# Editing a nanobody against DsrE

A phenylalanine ring sits among leucines on a helical surface of the sulfur reduction protein DsrE from Paenibacillus. This oily patch and its polar surroundings form the site for the nanobody followed here. Nothing was measured: the structures are predictions, and every binding outcome is inferred from them.

Target sequence: MKKIAIIVHASEAELGRALHSLLYAKELHEAGHEVKVFFDGAGTVWVKKFEDPASDFNPLYKAVKNLGLIAGVCEYCAHAFGVKDEVRASGLTTIGERDGHLSVAQFIADDYQIMTL

Starting nanobody: QVQLVESGGGSVQAGGSLRLSCAASGNVRSLYVMGWFRQGPGKEREGVASILLKHDLPYYTDSVKGRFTISQDNAKNTIYLQMNSLKPEDTAMYFCAGSRDMDAIGLRPEDYDYWGRGTQVTVSS

Numbering runs sequentially along each chain, not by an antibody scheme. The phenylalanine is target F57, and the nanobody's CDR2 loop meets it with L57 and Y59. CDR3 covers the target from E14 to H20, while framework residues Y60 and K65 reach target D56. The starting nanobody is the first running best.

## Design 1: L57Q

The CDR2 edit L57Q makes predicted affinity fall sharply. The leucine rests against target F57, whereas the glutamine variant cannot be placed reliably on the target. Glutamine is similar in size but ends in a polar amide, which is probably costly to bury beside an aromatic ring.

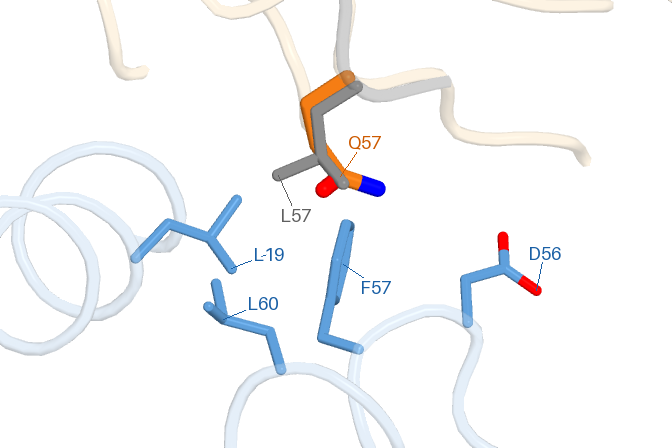
L57Q near target L19, F57 and L60, with the old side chain gray, the new one orange and target residues blue. Only one of the repeated predictions is pictured each time, with dashes for its possible hydrogen bonds; the text counts only contacts that most of the models share.

## Design 2: Y59K, M102I and G106A

Y59K in CDR2, with M102I and G106A in CDR3, is predicted to be advantageous, and this design becomes the running best. K59 keeps the tyrosine's contacts with target L15 and F57 but no longer lies against D56. I102 covers target G16, R17 and H20, as methionine does. Alanine's methyl group at 106 settles onto target L15, which glycine only grazes.

Elsewhere, binder K65 and R108 gain hydrogen bonds to the backbone of target A54 and A13, respectively, while binder D103 loses its packing against target R17. This comparison alone cannot divide the credit among the edits.

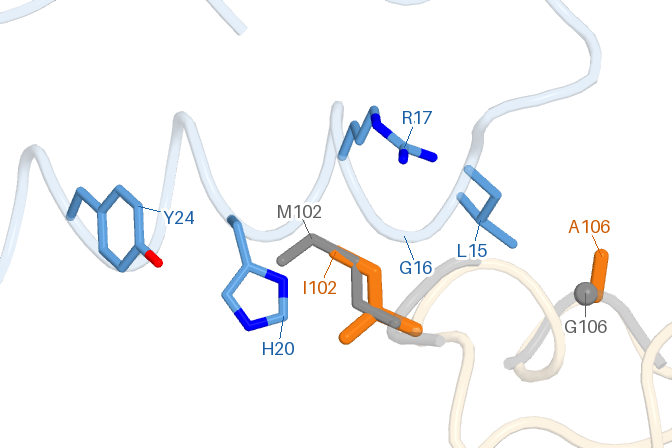
M102I and G106A beside target L15, G16, R17 and H20.

## Design 3: L52I, D103P and I105A

With L52I in CDR2 and D103P and I105A in CDR3, the nanobody is expected to be a much weaker binder. No dependable pose emerges, so only the old contacts offer clues. Binder L52 touches target H20, and I105 touches target L15 and L19. Binder D103 hydrogen-bonds to the backbone of target G16 and R17 and forms a salt bridge with R17. Proline cannot supply those polar interactions and alanine has little reach, so several losses may add up.

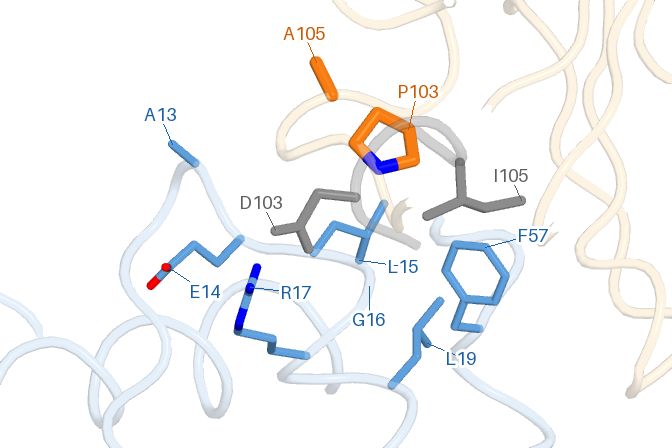
D103P and I105A, laid onto the earlier design's pose, near target L15, G16, R17 and L19.

## Design 4: L52M and A106I

Pairing L52M with A106I is predicted to be very damaging. Methionine still meets target H20, and I106 reaches target A13 as well as L15. Binder H55 trades packing against target H20 for a hydrogen bond, and binder R108 loses its bond to the target A13 backbone. The larger residue at 106 may displace R108, although L52M could also be responsible.

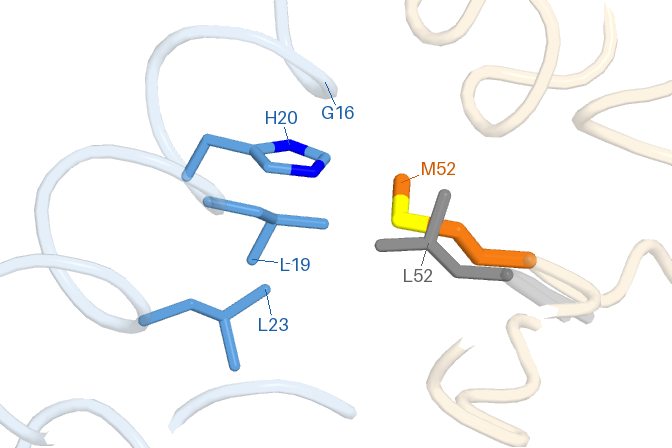
L52M among target G16, L19, H20 and L23.

## Design 5: I105F and A106G

Predicted affinity falls steeply when CDR3 takes I105F and A106G. In the running best, both positions lean on target L15, and I105 also reaches target L19. The variant has no trustworthy placement. A rigid ring may not fit the isoleucine's space, while glycine removes a methyl group and may loosen the loop.

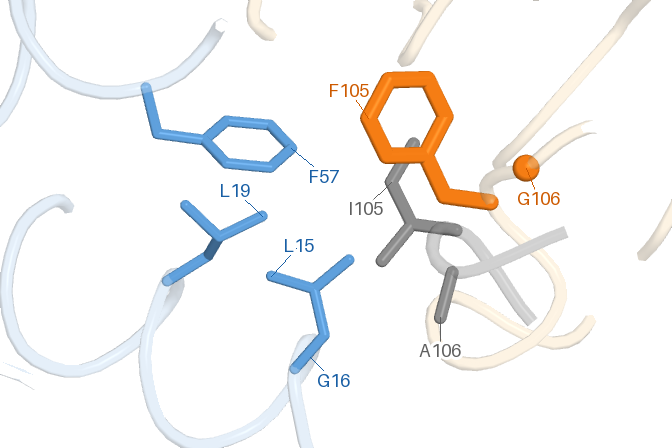
I105F and A106G near target L15, L19 and F57.

## Design 6: I102L

I102L alone gives what is expected to be a weaker binder. Both isomers lie over target G16, R17 and H20, so the contacts do not explain the difference. Isoleucine branches closer to the backbone, which might suit the local shape better.

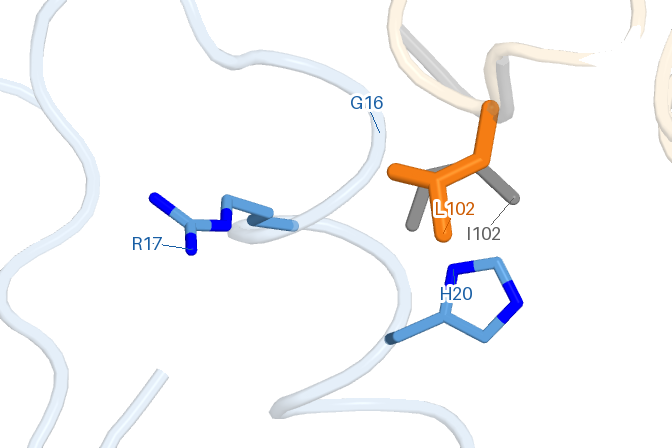
I102L against target G16, R17 and H20.

## Design 7: K59Y

K59Y restores the starting tyrosine, and predicted affinity falls. Tyrosine keeps target F57 but touches D56 in place of L15. Binder K65 loses its hydrogen bond to the target A54 backbone, while binder H55 gains one to target H20.

This reversal isolates an edit from design 2 and supports keeping the lysine. Its hydrocarbon stem can lie along nonpolar residues, and its positive tip may complement the nearby target D56.

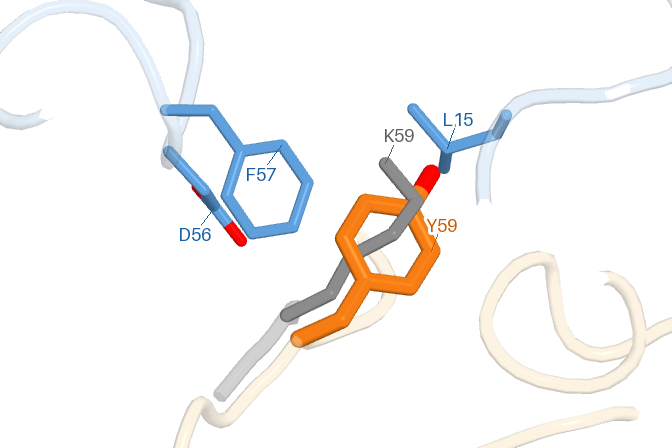
K59Y beside target L15, D56 and F57.

## Design 8: L57Y

The edit L57Y is predicted to be severely damaging. In the running best, the leucine nestles against target L19 and F57; with tyrosine, the prediction finds no convincing arrangement. The bulky ring, its polar hydroxyl or both probably suit this patch poorly.

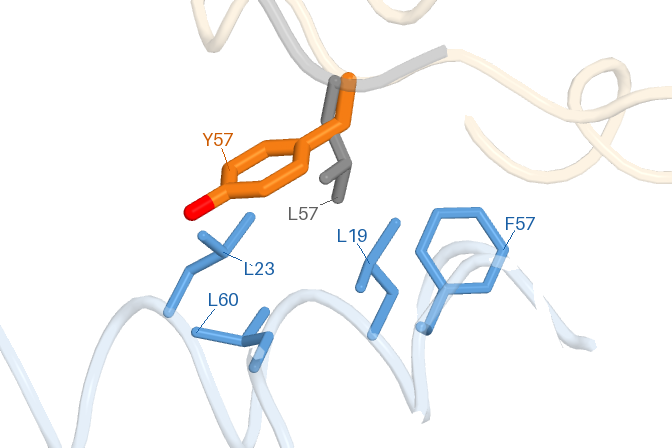
L57Y facing target L19, L23, F57 and L60.

## Design 9: L57I and P58R

Under the neighbouring CDR2 edits L57I and P58R, predicted affinity falls. Isoleucine retains target F57 but loses L19, and position 58 only brushes target D56 and F57 with either side chain. Binder H55 also loses contact with target H20, and binder K59 with target L15. CDR2 seems to sit less snugly, though either edit could be the cause.

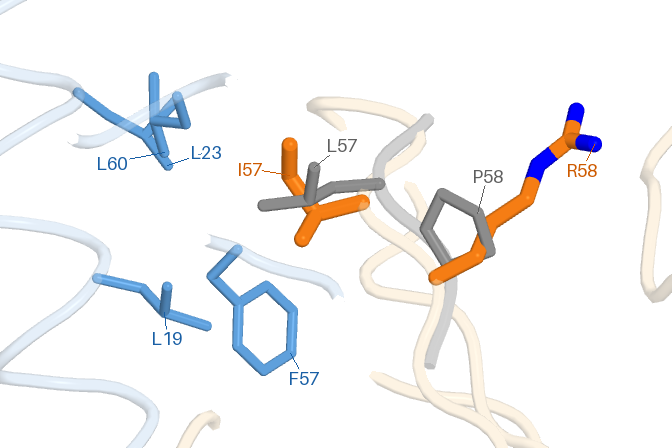
L57I and P58R with target L19, L23, F57 and L60.

## Design 10: P58R and L107G

P58R returns alongside L107G in CDR3, and predicted affinity rises. Both edits enter the running best. Position 58 stays at the fringe of the interface, and 107 has no lasting target contact before or after. Binder L57 now reaches target L23, while binder H55 loses its packing against target H20.

The benefit may be indirect, since removing a proline and adding a glycine both free the backbone. Because P58R is compatible with a gain here, L57I becomes the likelier culprit in design 9.

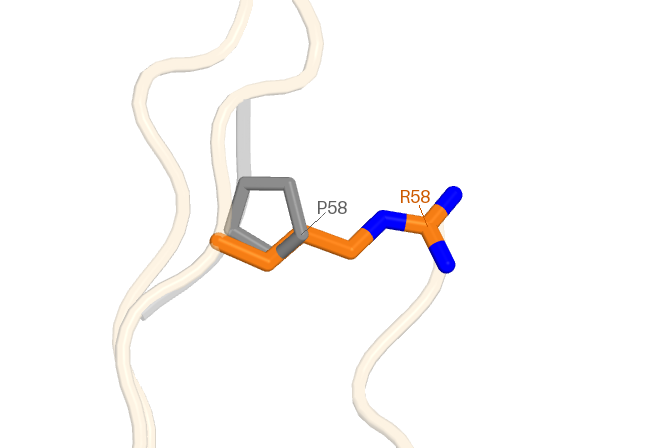
P58R, with no target residue close enough to be drawn.

## Design 11: L57I and D103N

A nanobody carrying L57I and D103N is expected to be a weaker binder than the new running best. Isoleucine touches target L23 and F57, just as leucine does. Asparagine keeps the hydrogen bonds to the backbone of target G16 and R17 and removes a negative charge close to target E14.

That looks helpful, so the contacts leave the result unexplained. A charged aspartate may be the better partner for those backbone groups, or isoleucine's shape may outweigh any relief from repulsion.

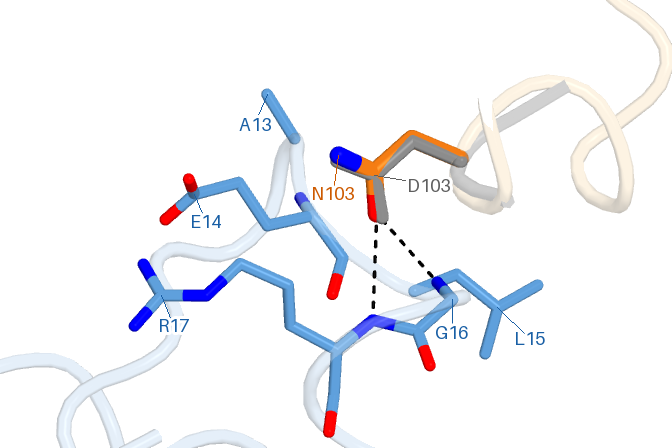
D103N beside target E14, G16 and R17.

## Design 12: H55L, I102Y and R108K

Combining H55L in CDR2 with I102Y and R108K in CDR3 is predicted to be highly damaging. The original residues span the site: H55 meets target L23, I102 covers target G16, R17 and H20, and R108 bonds to the target A13 backbone. The variant's pose is too uncertain to show what is lost. Leucine lacks histidine's polar ring, tyrosine adds bulk and lysine has less hydrogen-bonding capacity than arginine, so any of them might contribute.

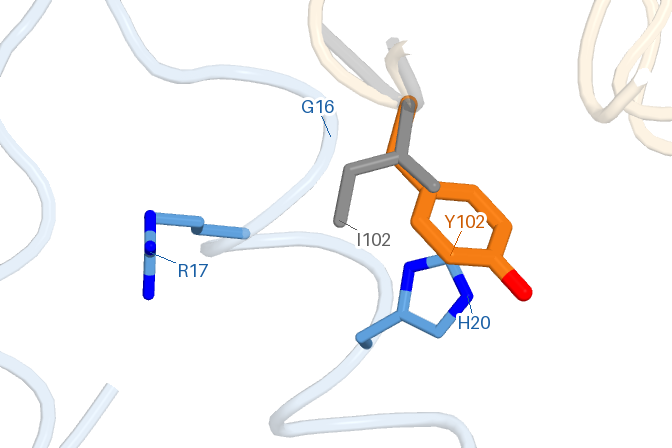
I102Y, laid onto the earlier design's pose, near target G16, R17 and H20.

## Design 13: Y32K

With Y32K in CDR1, predicted affinity rises, and the edit joins the running best. Neither tyrosine nor lysine touches the target consistently, so direct contacts cannot account for the gain. Longer-range electrostatics or an influence on neighbouring loops are possibilities.

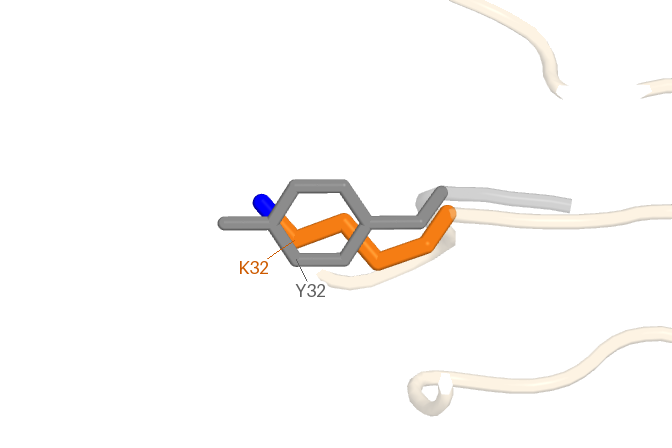
Y32K, with no target residue near enough to appear.

## Design 14: L57F

L57F is expected to make a far weaker binder. The new ring keeps the leucine's contacts with target L23 and F57 and even extends to target L60. Touching more of a surface does not guarantee fitting it. Phenylalanine is nonpolar, so the likely problem is size or shape, which may also apply to tyrosine in design 8.

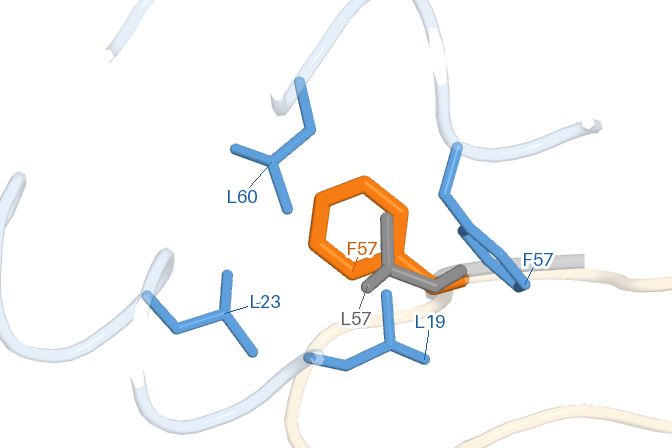
Binder edit L57F among target L19, L23, F57 and L60.

## Design 15: I102Y

Made by itself, I102Y is predicted to be damaging. Tyrosine stays against target G16 and H20 but loses R17. Together with the leucine result, this suggests that isoleucine's compact, branched shape matters here. The decline is smaller than in design 12, hinting that H55L or R108K adds harm there, although the running best has since changed.

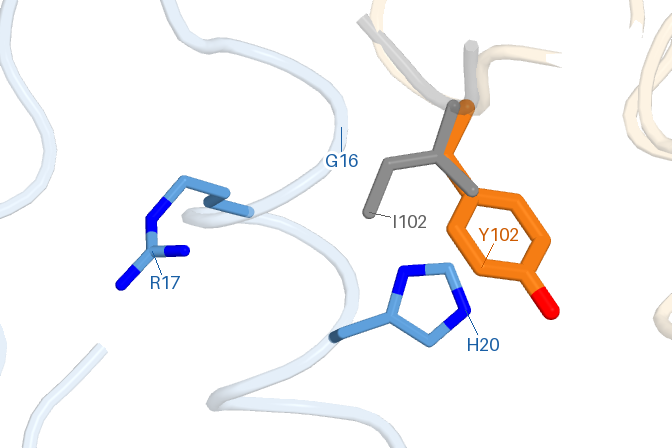
I102Y next to target G16, R17 and H20.

## Design 16: H55F, I105Y and R108N

After H55F, I105Y and R108N, predicted affinity falls a long way. The replaced residues contact target L23, the L15 and L19 pair, and A13, respectively, and the variant yields no reliable complex. Asparagine may be too short to reproduce arginine's backbone bond. As in design 5, an aromatic residue at 105 accompanies a large loss, but neither design isolates it.

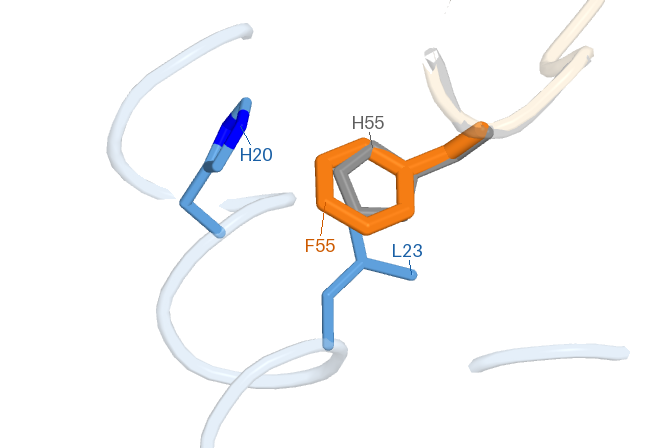
H55F, laid onto the earlier design's pose, beside target H20 and L23.

## Design 17: L52F and I105L

Together, L52F and I105L are predicted to be strongly damaging. F52 keeps target H20 and spreads onto L19. L105 keeps target L15 but exchanges L19 for F57. The ring may intrude on space that isoleucine fills well, or leucine may simply point the wrong way. Preserving hydrophobic character at both positions appears insufficient.

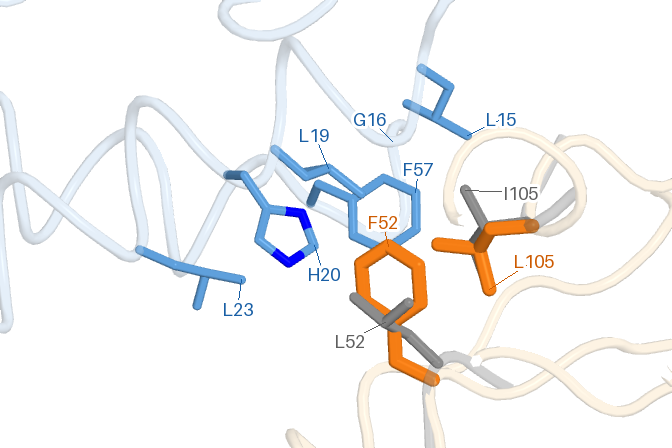
I105L and L52F around target L15, L19, H20 and F57.

## The overall best design

Design 13 is the overall best and is expected to be a much stronger binder than the start, with a confidently predicted interface. It carries Y32K, P58R, Y59K, M102I, G106A and L107G.

Final sequence: QVQLVESGGGSVQAGGSLRLSCAASGNVRSLKVMGWFRQGPGKEREGVASILLKHDLRKYTDSVKGRFTISQDNAKNTIYLQMNSLKPEDTAMYFCAGSRDIDAIAGRPEDYDYWGRGTQVTVSS

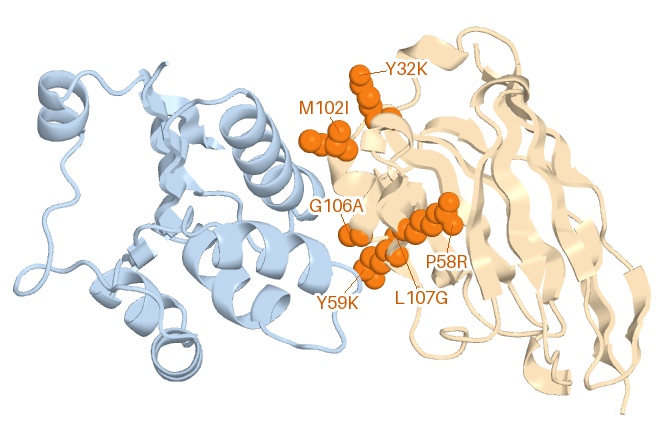
The whole final complex, with the target pale blue, the binder pale orange and side chains that differ from the start as orange spheres.

## What this target wants from a binder

Around target F57, the predictions favor leucine at binder position 57 and lysine at 59. Glutamine, tyrosine and phenylalanine at 57 each sharply lower predicted affinity, and both designs with isoleucine there also fall behind. Binder L52 and H55 extend the interface to target H20 and L23.

In CDR3, the predictions favor compact aliphatic side chains: isoleucine at 102 over target G16, R17 and H20, isoleucine at 105 against target L15 and L19, and alanine at 106 beside L15. Hydrogen bonds surround this core, from binder D103, R108 and K65 to the target backbone, and between the backbone of binder Y60 and target D56. Positions 52, 55, 103, 105, 106 and 108 change only in combinations, so their individual preferences are less certain.

Away from the close contacts, the predictions favor binder K32 and the pairing of R58 with G107. Within the interface, they argue against added bulk: every design that introduces a phenylalanine or tyrosine there is expected to bind more weakly.